The surface to picture is a largely helical face of nicotinamide riboside kinase 1 from Psoroptidia mites. A helix near the end of the chain offers hydrophobic side chains bordered by charged ones, with a neighbouring helix, strands and loops alongside. Our minibinder, 75 residues long, lays two helices across this face.

Here is the target: MSENQKLEKKIREFAQKNHWIVIGISGCTNSGKTNICQFLEKKLDPLVIIHQDKFFREEDDPEHIWIDLENNKRHQNWEIVQSVDWNRMLEKIYEIVQNPANKMPSFLVIDGHIIYNYKPLREIFDQKYFIEIDDKQTIFKRRIQRDYIPPDPPGYFDQYVWPMYLKNKEDLKDQKDITMIDGSLDKESIFELILNDLGRKLFNKLKYNLS

And here is the starting binder: MDKEEREEEEQEEKEEKMDRELEEMYSELEELLDKGDHMDESDEFRAMVKVLLEFFLSLAELRRRRRRKRRERRR

Every structure and effect we discuss comes from computation, and none from experiment. Each round mutates the best design so far, which we call the parent.

We begin with A47G, on the binder's second helix, where Ala47 rests against the target's loop residue Met104. With A47G, the binder is predicted to hold the target more firmly, so this becomes the parent. Glycine only grazes Met104 and Pro105. Losing a methyl group may let the helix settle more comfortably beside the loop, though the contacts alone don't explain the gain.

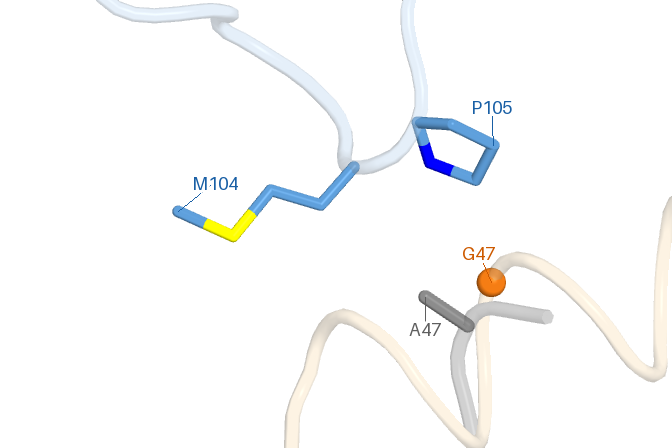
A47G beside the target's Met104 and Pro105, with the old side chain in gray, the new one in orange and target residues in blue. Each close-up shows one of several predicted models, with close polar atoms joined by dashes; a bond that most other predictions lack is treated as absent in the text.

Next is F45Y, on the same helix, where Phe45 lies against the target's Leu206 and Leu210. Checked in silico, it looks like a downgrade, and we keep the phenylalanine. Tyrosine reaches the same leucines, but they offer its hydroxyl no hydrogen bond, a likely cost in such an oily spot.

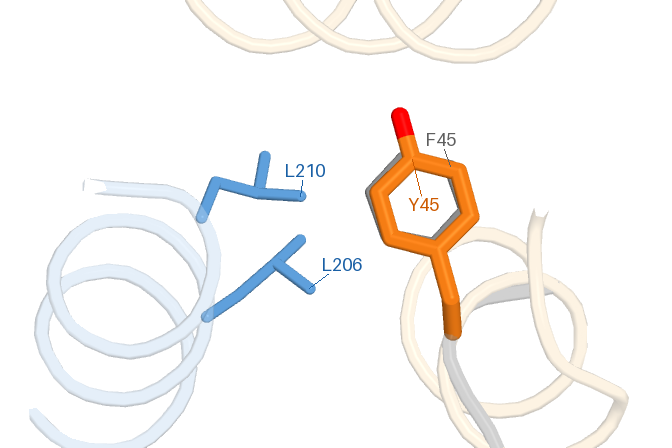
F45Y with the target's Leu206 and Leu210.

Now take F55I+L62M, both on the second helix. Phe55 sits among the target's Leu44, Leu195, Leu198, Gly199 and Leu202, while Leu62 meets Glu188, Phe191 and Glu192. Relative to the parent, this design is predicted to bind better, and both mutations join A47G in the new parent.

Ile55 keeps Leu44, Leu195 and Gly199. Met62 trades Glu188 for the target's Phe39, and the binder's Leu52 gains the target's Leu206. Perhaps the compact isoleucine seats the helix better while the flexible methionine fits against the aromatic rings, but we can't divide the credit.

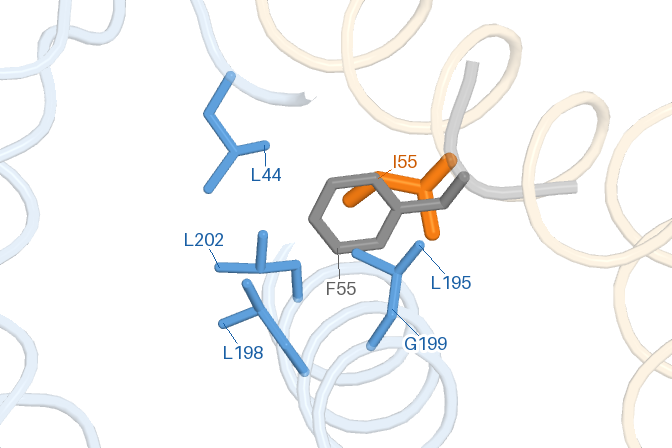
F55I with the target's Leu44, Leu195, Leu198, Gly199 and Leu202.

On the first helix we try D34E, where Asp34 has no lasting contact with the target. When D34E is introduced, predicted binding is essentially unchanged, and the parent stays. Glutamate makes no lasting contact either, so the same charge on a longer side chain presumably matters little.

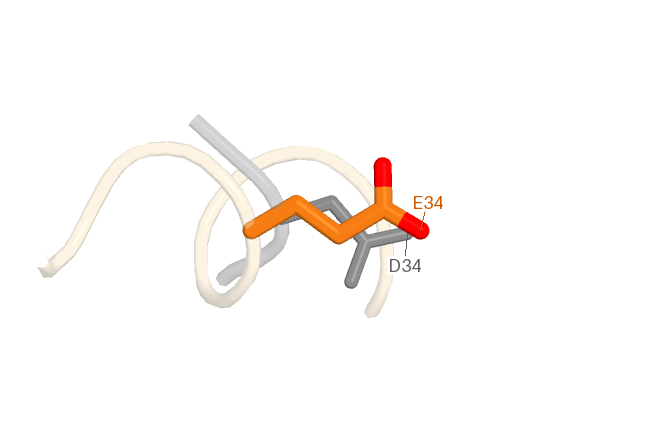
D34E, with no target residue near enough to be drawn.

The next round is M18L+E44Y. Met18, on the first helix, lies against the target's Glu192, Leu193 and Asn196, and Glu44, on the second, hydrogen-bonds to the target's His19. With this pair, the modelled binder holds the target less firmly, so we drop it. Leu18 keeps methionine's partners, while Tyr44 touches His19 without the hydrogen bond. That missing bond is a plausible cause, although the leucine may contribute.

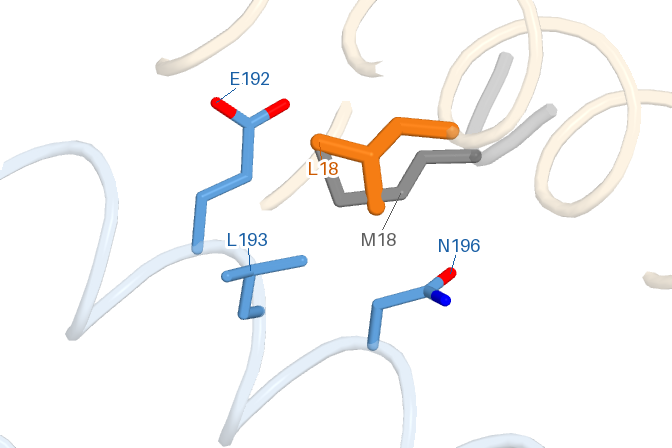
M18L with the target's Glu192, Leu193 and Asn196.

Then comes M25F+V49A. Met25, on the first helix, leans on the target's Arg200 and Phe203, and Val49, on the second, just brushes Leu206. In silico this looks like a step down, and neither mutation is kept. Phe25 adds contact with Gly199, and Ala49 still brushes Leu206. Elsewhere, the binder's Glu28 loses its salt bridge to the target's Lys207, and the binder's Leu52 leaves Leu206. The ring may be shifting the helices.

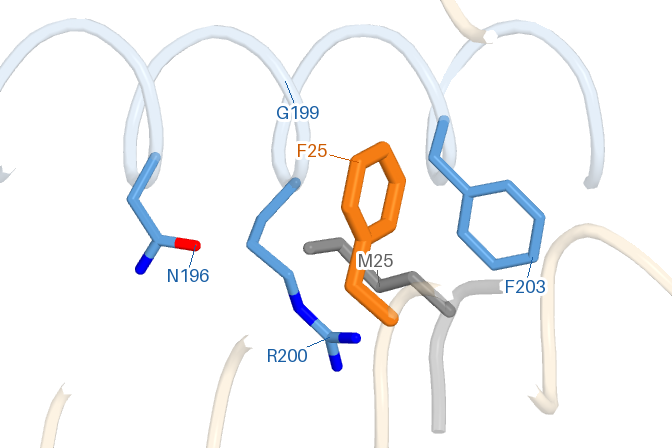
M25F with the target's Asn196, Gly199, Arg200 and Phe203.

What about M25F alone, replacing that same methionine against Arg200 and Phe203? Compared with the parent, it is predicted to bind worse, so Met25 stays. The ring again reaches Gly199, and again the binder's Leu52 loses Leu206, while its Met18 loses Asn196. So this mutation is enough to do harm, perhaps because a rigid ring can't mould itself to the surface as methionine does.

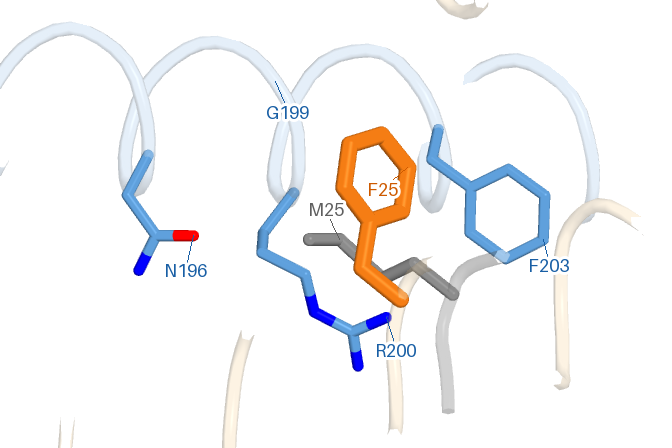
M25F, made alone, with the target's Asn196, Gly199, Arg200 and Phe203.

Now we combine M18L+M25F, replacing the methionine on the target's Glu192, Leu193 and Asn196 and the one on Arg200 and Phe203. When both go into the parent, computed binding is weakened, and we set them aside. Leu18 keeps its partners, but Phe25 exchanges Arg200 for Gly199, and the binder's Leu52 once more loses Leu206. Phe25 could account for the loss, which leaves leucine's own effect uncertain.

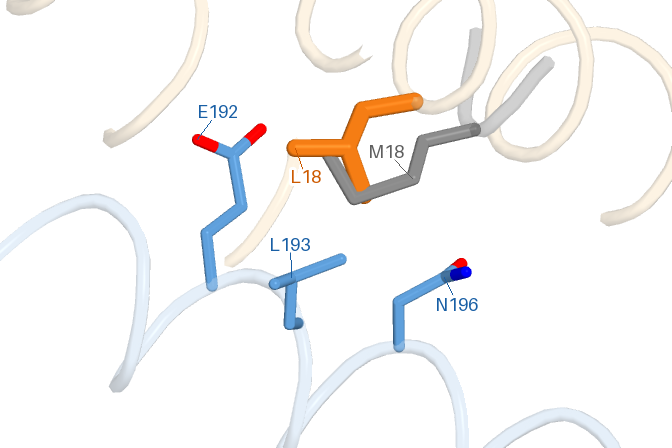
M18L with the target's Glu192, Leu193 and Asn196.

E54K reverses a charge on the second helix, where Glu54 has no persistent target partner. With E54K, the binder is predicted to hold the target about as firmly, so the parent stands. Lys54 now touches the target's Lys43. Any benefit from that contact may be offset by bringing positive charges together.

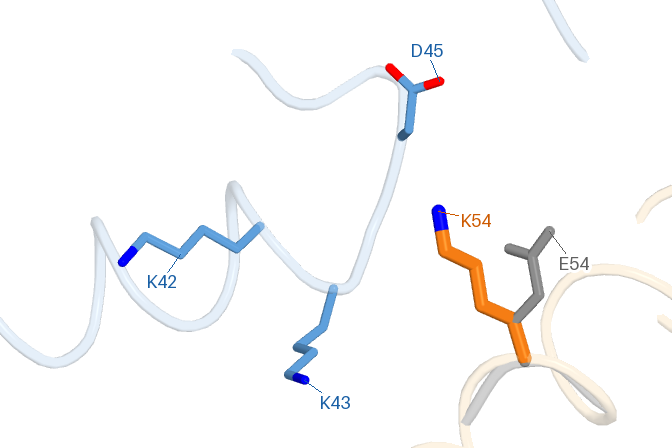
E54K with the target's Lys42, Lys43 and Asp45.

Back on the first helix, we have E21R+L32A. Glu21 hydrogen-bonds to the target's Asn196, and Leu32 rests on Leu210. Checked computationally, this looks like a major downgrade, and it is discarded. Arg21 finds no stable partner, Ala32 scarcely reaches Leu210, and the binder's Met18 loses Leu193 and Asn196. The helix seems to lose a polar anchor and a hydrophobic one together, and arginine may also be repelled by the target's Arg200. We can't say which matters most.

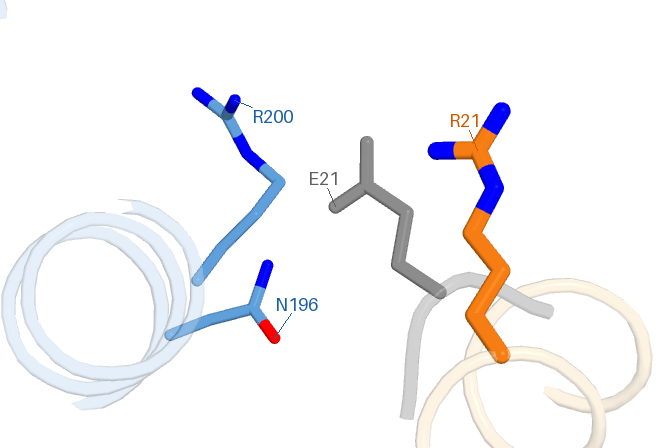
E21R with the target's Asn196 and Arg200.

Consider S58E, on the second helix, where Ser58 touches the target's Lys43. Relative to the parent, it is expected to bind about the same, and we keep serine. Glutamate forms a salt bridge with Lys43 and reaches Leu195. Charged groups give up favorable contact with water when they pair, which may cancel the benefit.

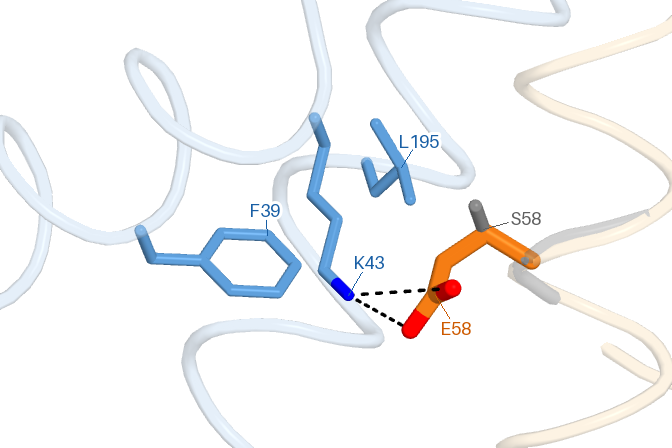
S58E with the target's Phe39, Lys43 and Leu195.

Next we have V51I+M62I. Val51 sits on the target's Pro105 and Phe107, and Met62 on Phe39, Phe191 and Glu192. When these are introduced, predicted binding is weakened, so the parent is unchanged. Ile51 keeps valine's partners, but Ile62 leaves both aromatic rings and meets only Glu188 and Glu192. The shorter, branched side chain probably lacks methionine's reach, though extra bulk at 51 could also count.

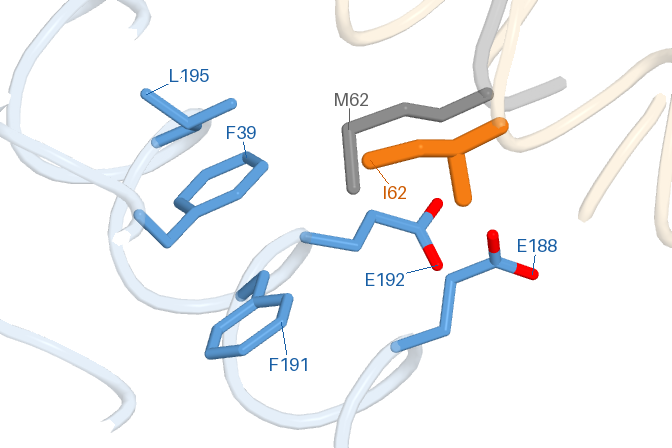
M62I with the target's Phe39, Glu188, Phe191, Glu192 and Leu195.

S58I puts a hydrophobic residue in place of the serine beside the target's Lys43. With S58I, the modelled grip is about as firm as before, and the mutation isn't adopted. Isoleucine touches Lys43 and Leu195, while the binder's Ile55 loses the target's Leu44. One hydrophobic contact may simply be replacing another.

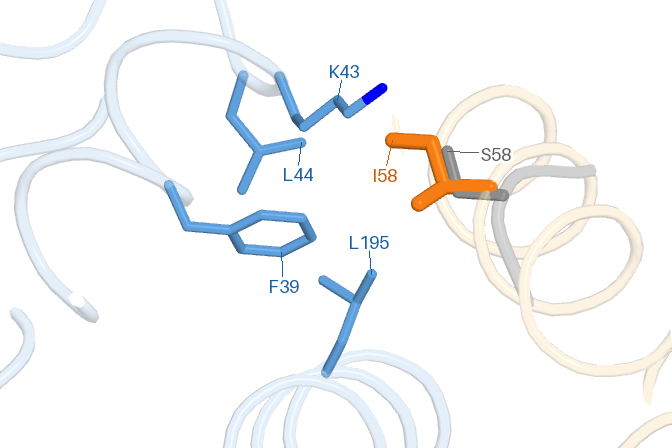
S58I with the target's Phe39, Lys43, Leu44 and Leu195.

In E21A+E44I, we replace the glutamates that hydrogen-bond to the target's Asn196 and His19, respectively. In silico the pair looks like a downgrade, and both glutamates stay. Ala21 has no lasting contact, and Ile44 lies against His19, Met104 and Pro105. The binder's Met18 also comes away from Glu192, Leu193 and Asn196. The added hydrophobic contact apparently can't make up for the lost hydrogen bonds and a looser first helix.

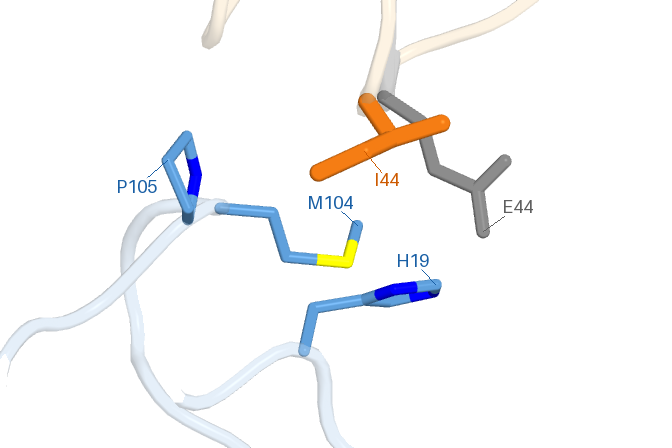
E44I with the target's His19, Met104 and Pro105.

S58D offers the target's Lys43 a short acidic neighbour where it now touches serine. Against the parent, it is predicted to bind much the same, so serine remains. Aspartate does form the salt bridge. With glutamate and isoleucine also making little difference, this looks like a tolerant position at the edge of the interface.

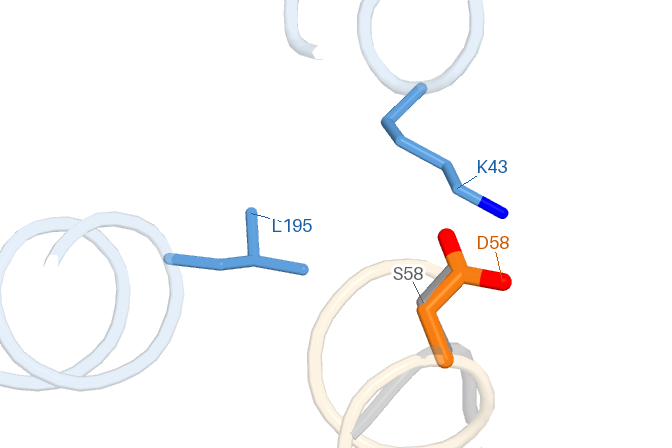
S58D with the target's Lys43 and Leu195.

Now G47L+R63Y, both on the second helix. Gly47 grazes the target's Met104 and Pro105, and Arg63 only skims Glu192. When the pair is introduced, computed binding is greatly weakened, and we leave it behind. Leu47 presses on Met104 and Tyr63 on Glu192, while the binder's Met18 loses Glu192, Leu193 and Asn196. Crowding at 47 would fit the earlier preference for glycine over alanine, but removing a positive charge near Glu192 may hurt too.

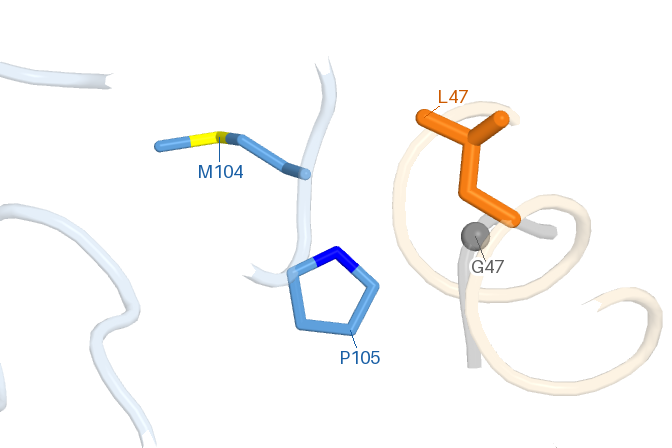
G47L with the target's Met104 and Pro105.

We turn to F45W+S58A, where Phe45 covers the target's Leu206 and Leu210 and Ser58 touches Lys43. With these mutations, the binder is predicted to hold the target less firmly, so neither is retained. Trp45 keeps only Leu210, Ala58 hardly reaches Lys43 and Leu195, and the binder's Met18 again comes loose. Given the tolerance at 58, the larger ring is the likelier cause, though it isn't tested alone.

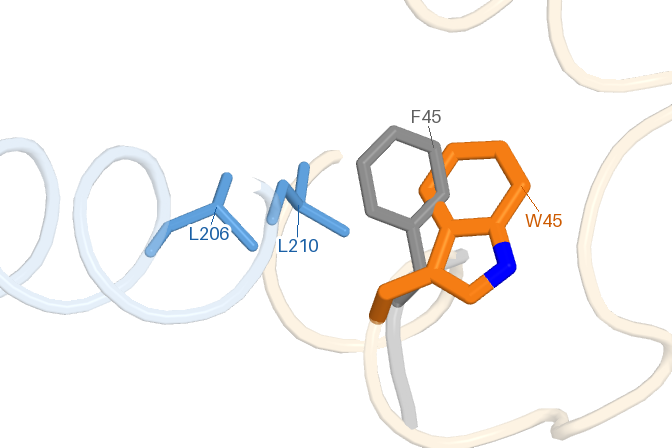
F45W with the target's Leu206 and Leu210.

That leaves A47G+F55I+L62M as the best design. It is predicted to bind far better than the start, and its interface is modelled with confidence.

Here is its sequence: MDKEEREEEEQEEKEEKMDRELEEMYSELEELLDKGDHMDESDEFRGMVKVLLEIFLSLAEMRRRRRRKRRERRR

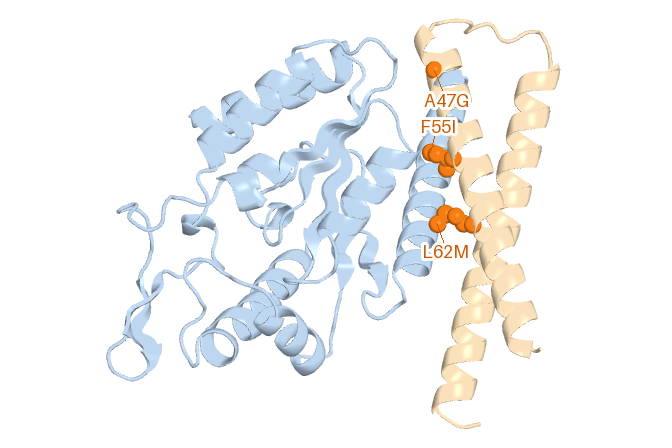
The whole final complex, with the target in pale blue, the binder in pale orange and the side chains that differ from the start as orange spheres.

So what does this target want? The predictions favor a hydrophobic stripe on the binder's second helix: Phe45, Met48, Leu52, Ile55 and Leu59 along the target's helix from Leu195 to Leu210, with Val51 on Pro105 and Phe107. They favor glycine at 47 beside the loop and, as a pair, compact isoleucine at 55 with flexible methionine at 62, which reaches the target's Phe39 and Phe191.

On the first helix, the favored design keeps Met18 on the target's Leu193, Met25 and Leu29 on Phe203, and Leu32 on Leu210. Around these, the binder's Glu21 and Glu44 hydrogen-bond to Asn196 and His19, and its Glu28 and Arg66 form salt bridges with Lys207 and Glu192. The substitutions tried singly at 34, 54 and 58 make little predicted difference.

The predictions argue against phenylalanine at 25 and tyrosine at 45. Less certainly, because these come from paired mutations, they argue against tryptophan at 45, bulk at 47, isoleucine at 62, trimming Leu32, and giving up the glutamates at 21 and 44.